Q: A loop tyrosine lies amid this site, on a CobQ/CobB/MinD/ParA nucleotide binding domain-containing protein from Bacteroidota. How does a 75-residue minibinder meet it?

The target is MNTIIAIWHSGGKGKSGTILALANLLLSQYPNPNVIHSSKDVNNLSVDFSLIIEINGKTIALESLGDPNTGLEKRIDEIVKKHNPNLIFCTCRTRGETVHAVEKNTKKHNYDIIWTSTYQVNQNHIRANQIKAEHLLDLSVQLGLI

The starting binder is SEYDDVMRAVRVLRALAEGSPSDDEDLLAIIKNLLDEAADTMEEAERDPEDAEDLRRNARARLNDALWLVRRANQ

Predicted complex (target, then binder):
């Protein structure tokens, strides 16, 4: 079943760093993916990127920008209509417009939804983002989404 | 109640993490923070009826993440 994994937290709590770590992990584990779309150079991704790749016949979308008033509902809707991904990673806040944007798309397009937060630590923030990316990759493989 | 169920799960997962054979300090710290945040968020939901549903969803997501990491820590 096609699935959205929504990575959530309040502003400035590692959402962009986590999804960036995940994108780089995917590209390192699957070094020759079919790049369907990239808003930035795939060899130099940065925050607020949009990436759509194909790995092992699965279409995977990563949509980094999940802040309010950035058109998240429409952007997810267009990604589904144009590419029908097996798996969408997106970010959102803890409540309000961006959560509703994810919920509306899961219902409209009959996607399953997994809500997951960023990982918080006092120090090793890069390591925490990496552990989260590993979790998300392992989960996706176990669910057959990659 | 959902509050009681979540708080019971937090207590169980804390015990499993404390008893873990893992020496991965970052992993164990992340698990502890997730469980603390899940508990705090459930307490906040009791005090904030307007946002309670969102807060409980957030707490449940943190609890599920902690379960995943406890399994990793105990492998």

A: Its second and third helices surround that residue, target Tyr119, with Ile30, Leu34, Asp65 and Leu69. Every structure and binding outcome here is a computer prediction rather than a measurement.

Q: The first variant changes binder Ile30 to Phe, Asp54 to Asn, Arg62 to Leu and Asp65 to Glu. The originals touch target Tyr119, Arg95, His9 and Lys132, respectively. Is it better, worse or the same?

A: Far worse, by prediction. Glu65 keeps the salt bridge to target Lys132 but loses hydrogen bonds to Thr116 and the Ser117 backbone, while Leu62 cannot bond to target His9. Those losses may outweigh Phe30's added contact with target Arg127.

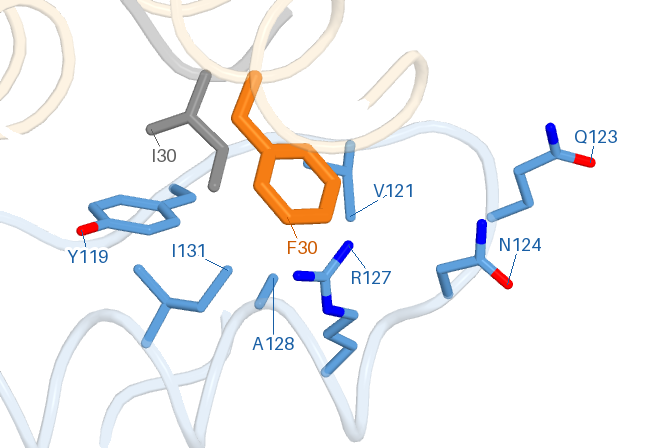
Ile30 to Phe, old side chain gray and new orange, with target residues including Tyr119, Arg127 and Ile131 in blue. Throughout, dashed lines are the polar contacts of just the one model drawn; some don't hold up in repeat predictions, and the text doesn't count them.

Q: Any penalty from Asn33 to Phe, Arg62 to Lys, Asp65 to Val and Arg72 to Lys? Their present target partners include Gln120, His9, Lys132 and Glu134.

A: Yes, a large predicted penalty. Phe33 and Val65 lie against target Tyr119, but their side chains cannot hydrogen-bond, and Lys72 hardly reaches target Glu134. Nonpolar contact seems a poor replacement for these polar links.

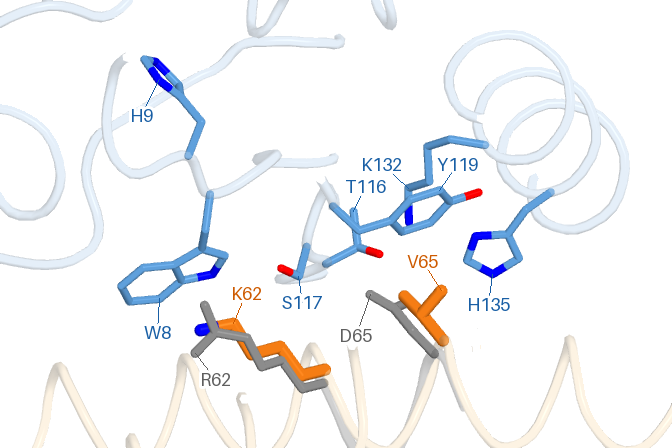
Asp65 to Val and Arg62 to Lys, near target His9, Ser117 and Lys132.

Q: Ile30 and Asp65 flank target Tyr119, Ala61 meets target Trp8 and Trp115, and Arg72 pairs with target Glu134. Should Ile30 to Ser, Ala61 to Leu, Asp65 to Thr and Arg72 to Trp help?

A: No, expect a steep decline. The binder has no reliable placement, so contacts cannot explain it.

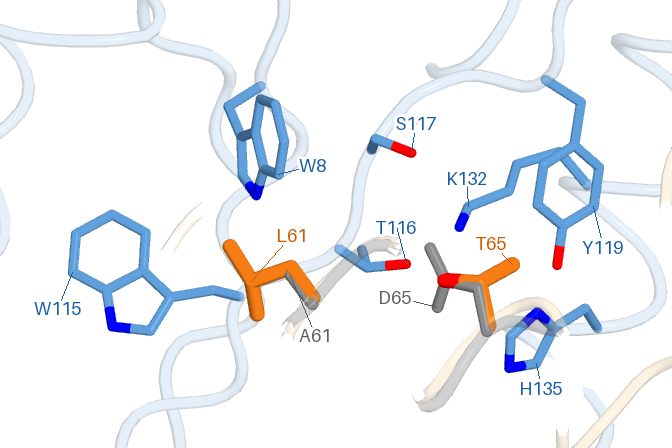
Asp65 to Thr and Ala61 to Leu, overlaid on the earlier pose beside target Trp8, Trp115 and Lys132.

Q: Take Glu37 to Val, Asp54 to Glu, Leu55 to Phe and Arg72 to Leu. Glu37 grazes target Gln120, the next two adjoin target Arg95, and Arg72 bridges to target Glu134. The consequence, briefly?

A: A sharp predicted decline. The binder shifts, losing salt bridges to target Glu134 and Arg127 and Ile30's contact with target Tyr119. Glu54's new bridge to target Arg95 apparently cannot compensate.

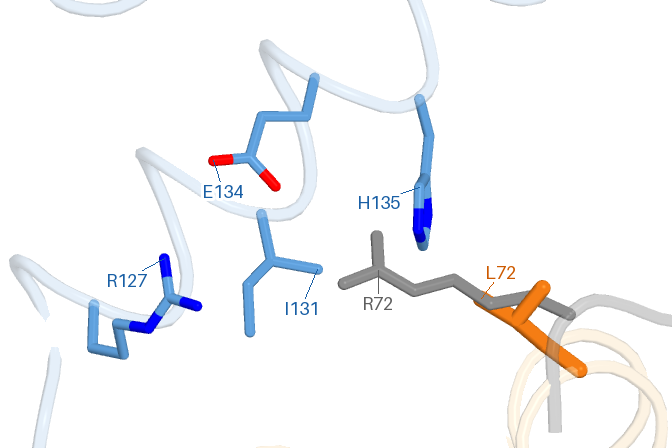
Arg72 to Leu, near target Arg127, Glu134 and His135.

Q: Arg57 bonds to the target's Thr94 backbone and leans on its Trp115. Which way does affinity move with Arg57 to His, plus Arg72 to Tyr opposite target Glu134?

A: Downward; predicted affinity drops greatly. His57 touches target Trp8 and Trp115, but its Thr94 bond is gone, as is the bridge to target Glu134. The arginines' reach and charge may both matter.

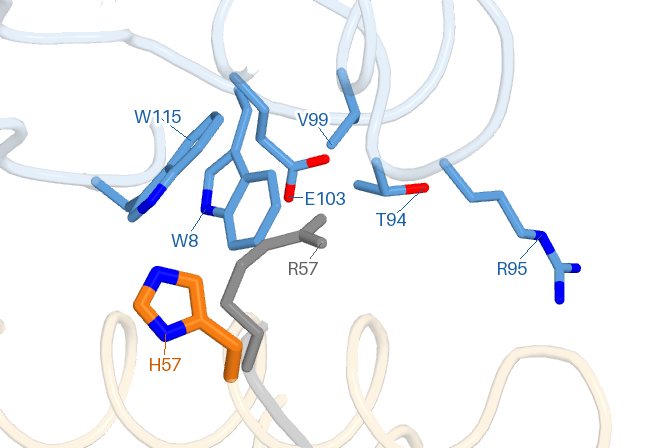
Arg57 to His, near target Trp8, Thr94 and Trp115.

Q: Good or bad: Ile30 to Phe, Asn58 to Gln and Trp68 to His? On the target, the originals contact Tyr119, the Thr94 backbone and the helix around Asp138.

A: Very bad, as modelled. All three contacts lapse, although Gln58 still touches target Thr94 and His68 bonds to target His135. The smaller histidine probably covers that helix less well.

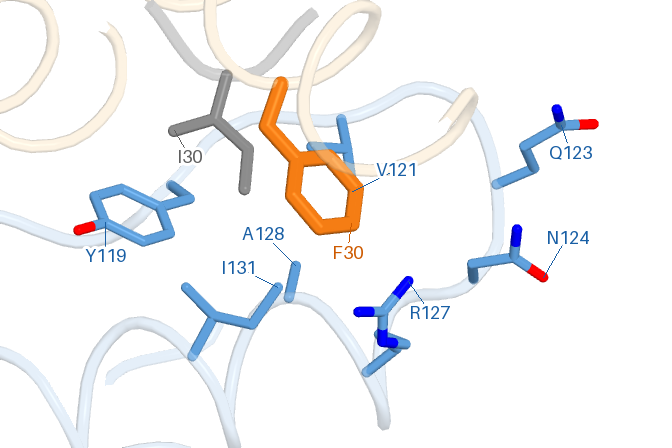
Ile30 to Phe, beside target Tyr119, Val121 and Ala128.

Q: Asp26 engages target Asn124 and Arg127, Leu27 skims target Ile131, and Leu69 meets target Tyr119. How does Asp26 to Ala with Leu27 to Arg and Leu69 to Val compare with the running best?

A: It is predicted to be much worse. Ala26 gives up a hydrogen bond and salt bridge, and Arg27 puts positive charge beside target Arg127, plausibly exchanging attraction for repulsion.

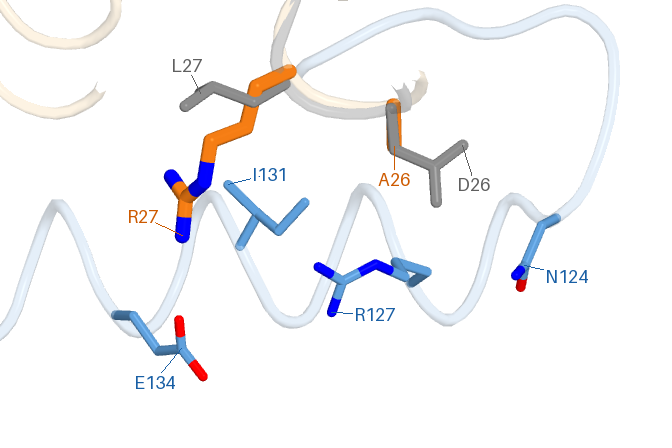
Asp26 to Ala and Leu27 to Arg, near target Asn124 and Arg127.

Q: Is there a cost to Ile30 to Leu, Asn33 to Phe and Ala61 to Leu, where the binder touches target Val121, Gln120 and Trp115?

A: Yes, a heavy computed cost, with no dependable binding arrangement. Leu61 might crowd the target's tryptophans, but that is conjecture.

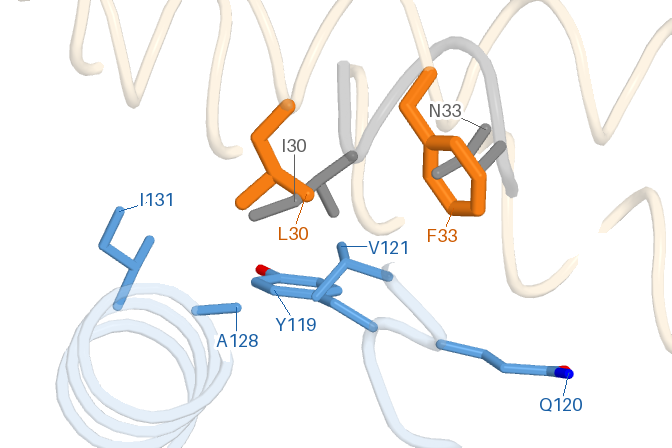
Ile30 to Leu and Asn33 to Phe, with target Tyr119, Gln120 and Val121.

Q: Would Ile30 to Leu, Arg57 to Gln and Ala61 to Gln improve things? Ile30 nestles among target Tyr119, Val121, Ala128 and Ile131; the others touch target Trp115.

A: No, expect a large decline. Leu30 retains only target Tyr119 and Ile131, and Gln57 disengages. Gln61 bonds to the target's Trp115 backbone, seemingly too little to replace the lost packing.

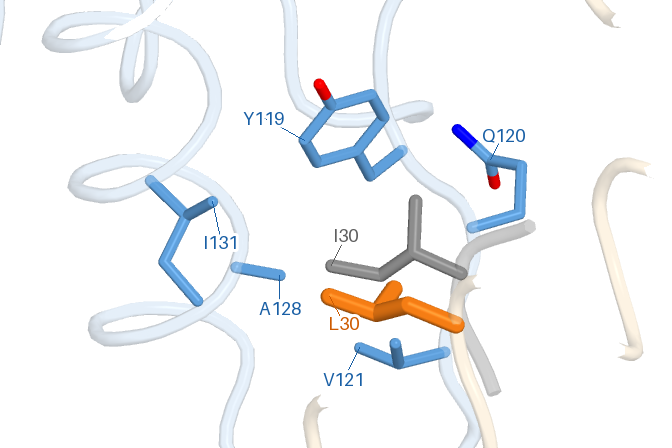
Ile30 to Leu, among target Tyr119, Val121, Ala128 and Ile131.

Q: What follows from Asp26 to Glu, Glu37 to Tyr and Asp51 to Asn? The aspartates pair with target Arg127 and Arg95, while Glu37 brushes target Gln120.

A: A major predicted decline. Asn51 removes a charge that suited target Arg95, but the complex is too uncertain to establish a cause.

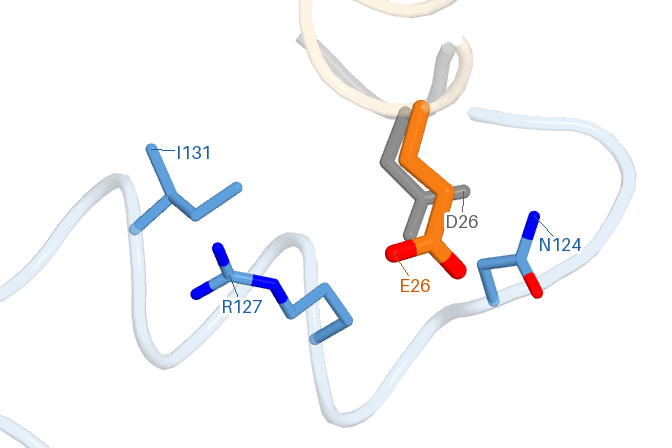
Asp26 to Glu, with target Asn124, Arg127 and Ile131.

Q: Where does affinity go with Asp26 to Phe and Asn58 to Phe, replacing residues bonded to target Asn124 and Thr94?

A: Far downward, in the prediction. Phe26 spreads across the target from Val121 to Ile131, and Phe58 meets target Trp8, His9 and Thr94. That packing apparently fails to repay the lost hydrogen bonds and Asp26's bridge to target Arg127.

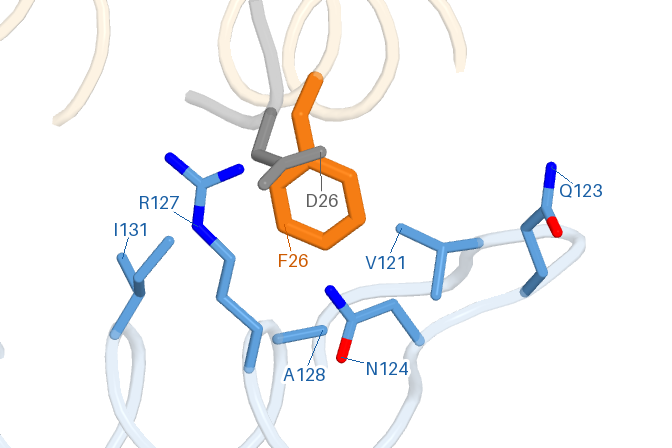
Asp26 to Phe, near target Val121, Asn124 and Arg127.

Q: Asp51, Asp65 and Arg72 form salt bridges with target Arg95, Lys132 and Glu134. Are Asp51 to Asn, Asp65 to Glu and Arg72 to Gln good or bad together?

A: Very bad for predicted binding. Of those bridges only the one to target Lys132 survives, and Glu65 misses the target's Ser117 backbone. Lost charge pairing and extra length could both contribute.

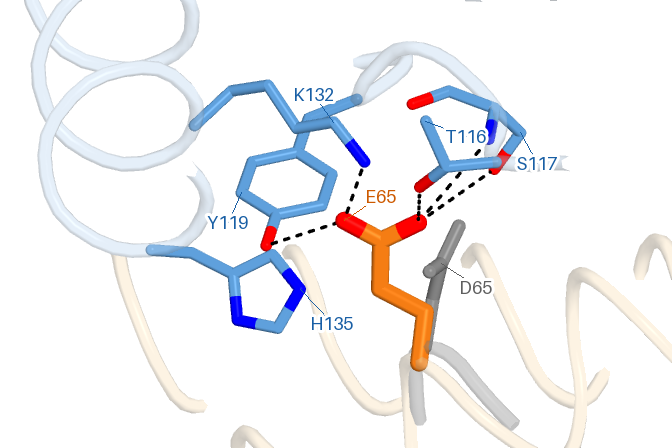
Asp65 to Glu, near target Thr116, Ser117 and Lys132.

Q: Better or worse with Ile30 to Leu, Leu55 to His, Asn58 to Asp and Ala61 to Glu? Ile30 touches target Tyr119, Leu55 grazes target Arg95, and the others meet target Trp8.

A: Predicted worse, though less drastically. Leu30 keeps its partners, but Asp58 loses the bond to target Thr94 and Glu61 scarcely engages the tryptophans. Added acids may suit this aromatic patch poorly.

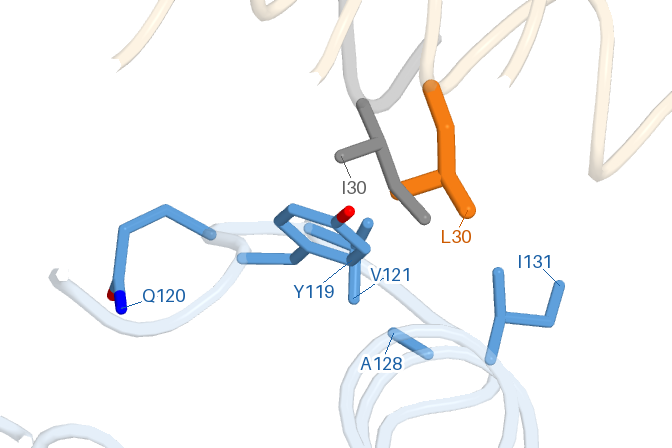
Ile30 to Leu, beside target Tyr119, Val121 and Ile131.

Q: Any penalty from Asp48 to Phe, Asp65 to Asn and Arg72 to Asn? Asp48 just reaches target Arg95; the others pair with target Lys132 and Glu134.

A: Yes, a severe one is predicted. Asn65 hydrogen-bonds to target Tyr119 and Lys132, but both salt bridges vanish and Phe48 adds little. Neutral amides seem inadequate stand-ins for these charges.

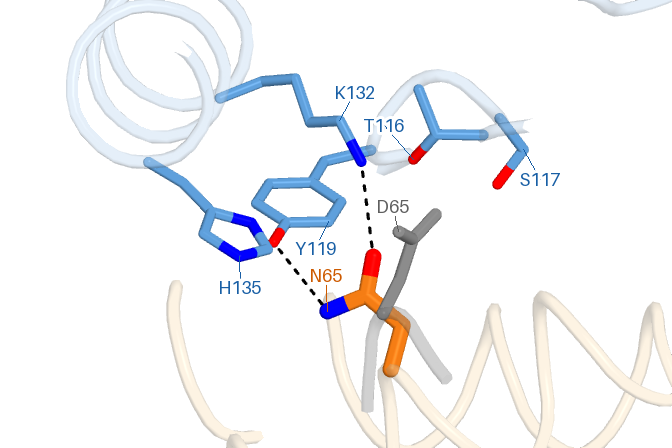
Asp65 to Asn, near target Tyr119 and Lys132.

Q: Arg62 rests on target Trp8 and bonds to His9, while Leu69 touches target Tyr119. Should Arg62 to Lys with Leu69 to Val improve the binder?

A: Yes, improvement is expected, and this becomes the running best. Lys62 bonds to target His9 and Ser117, and Val69 still touches target Tyr119. Elsewhere, binder Leu27, Glu37 and Asp48 engage target Ile131, His9 and Arg95, suggesting a better overall fit. Each substitution also appeared in a losing variant, so context matters and neither earns sole credit.

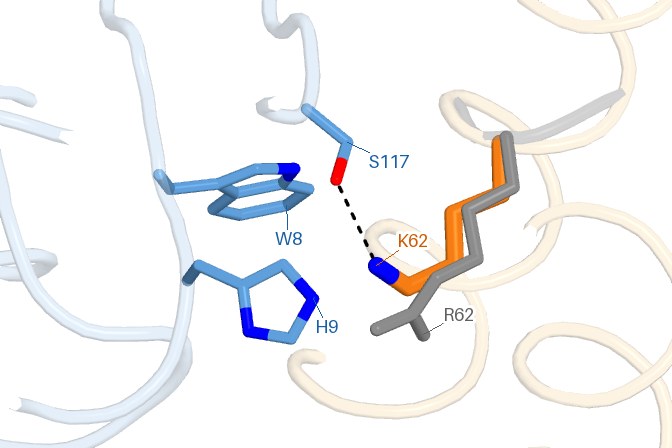
Arg62 to Lys, near target Trp8, His9 and Ser117.

Q: On that design, what comes of Asp48 to Asn, Glu53 to Arg, Asp54 to Asn and Arg56 to Lys? Both aspartates contact target Arg95, Asp54 also lies near target Glu103, and the others lack steady partners.

A: Predicted improvement, so all four carry forward. Asn54 bonds to the target's Thr94 backbone, and Arg53 edges toward target Glu103. Less repulsion from that glutamate may outweigh losing Asp48's salt bridge.

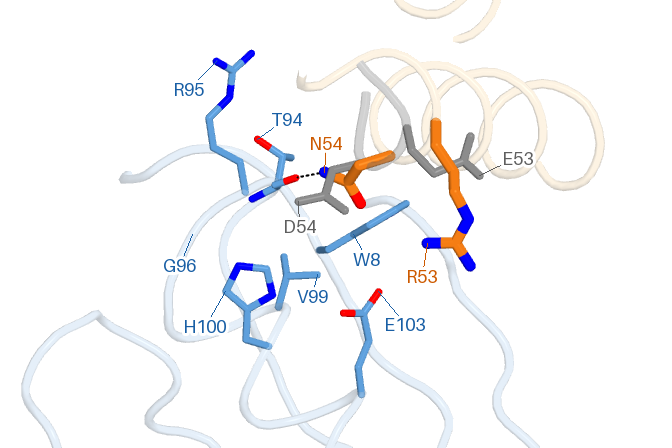
Asp54 to Asn and Glu53 to Arg, near target Thr94, Arg95 and Glu103.

Q: Which way do Ala29 to Gly and Asp65 to Ala shift affinity? Ala29 skims target Gln120 and Val121; Asp65 holds target Thr116, Ser117 and Lys132.

A: Steeply downward, as computed. Ala65 retains only contact with target Tyr119. Losing the polar network is the likely cause, though glycine may also loosen the second helix.

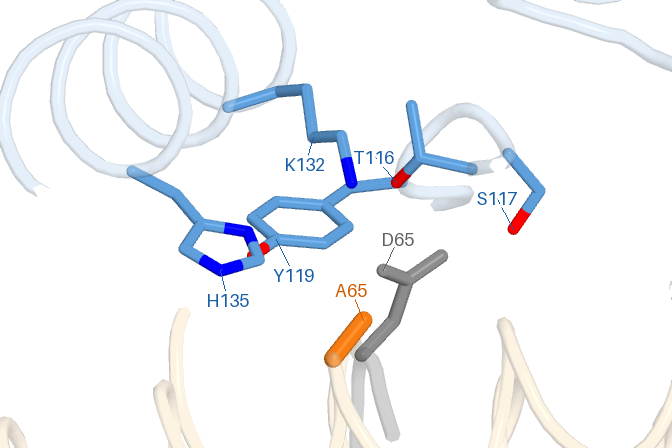
Asp65 to Ala, near target Thr116, Ser117, Tyr119 and Lys132.

Q: Good or bad: Ala17 to Gly, Ala29 to Glu and Glu43 to Asp? Only Ala29 reaches the target, lightly, at Gln120 and Val121.

A: Good, by prediction, and all three stay. Glu29 lies against target Val121 and hydrogen-bonds to Asn122 through both its backbone and side chain. Gly17 and Asp43 make no lasting contact, so Glu29 is a plausible contributor, though no variant isolates it.

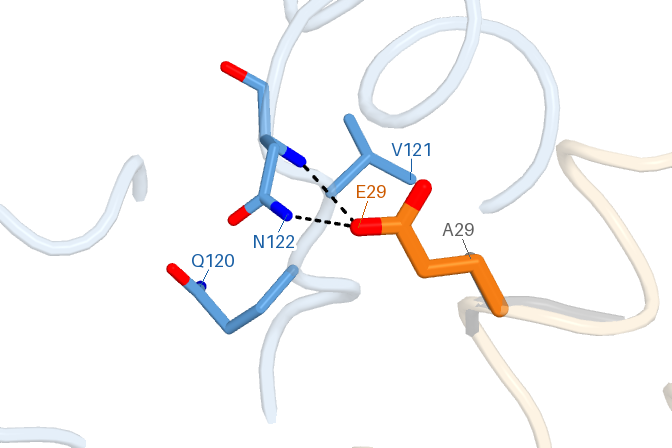
Ala29 to Glu, beside target Gln120, Val121 and Asn122.

Q: Which design is best overall?

A: This one, with a confidently modelled interface and far better predicted binding than the start. It carries Gly17, Glu29, Asp43, Asn48, Arg53, Asn54, Lys56, Lys62 and Val69.

Its sequence is SEYDDVMRAVRVLRALGEGSPSDDEDLLEIIKNLLDEAADTMDEAERNPEDARNLKRNARAKLNDALWVVRRANQ

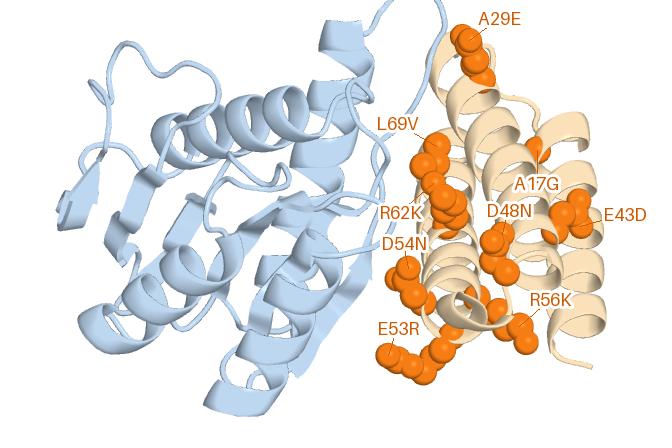
The final complex, target pale blue and binder pale orange, with side chains changed from the start as orange spheres.

Q: What does this target want from a binder?

A: The predictions favor aliphatic side chains at binder positions 30, 34 and 69 around target Tyr119, with Asp65 tying together target Thr116, Ser117 and Lys132. Around them, charges should complement: Asp24 and Asp26 for target Arg127, Glu44 and Asp51 for target Arg95, Arg53 and Arg57 for target Glu103, and Arg72 for target Glu134. They also favor hydrogen bonding from Glu29, Asn54 and Lys62, a small Ala61 against target Trp115, and a broad Trp68 over target His135.

Because substitutions came in groups, single-position lessons remain inferences. Still, the predictions argue against enlarging Ala61, replacing Ile30 or Asp65 even conservatively, adding positive charge beside target Arg127, and trading hydrogen bonds or salt bridges for hydrophobic bulk.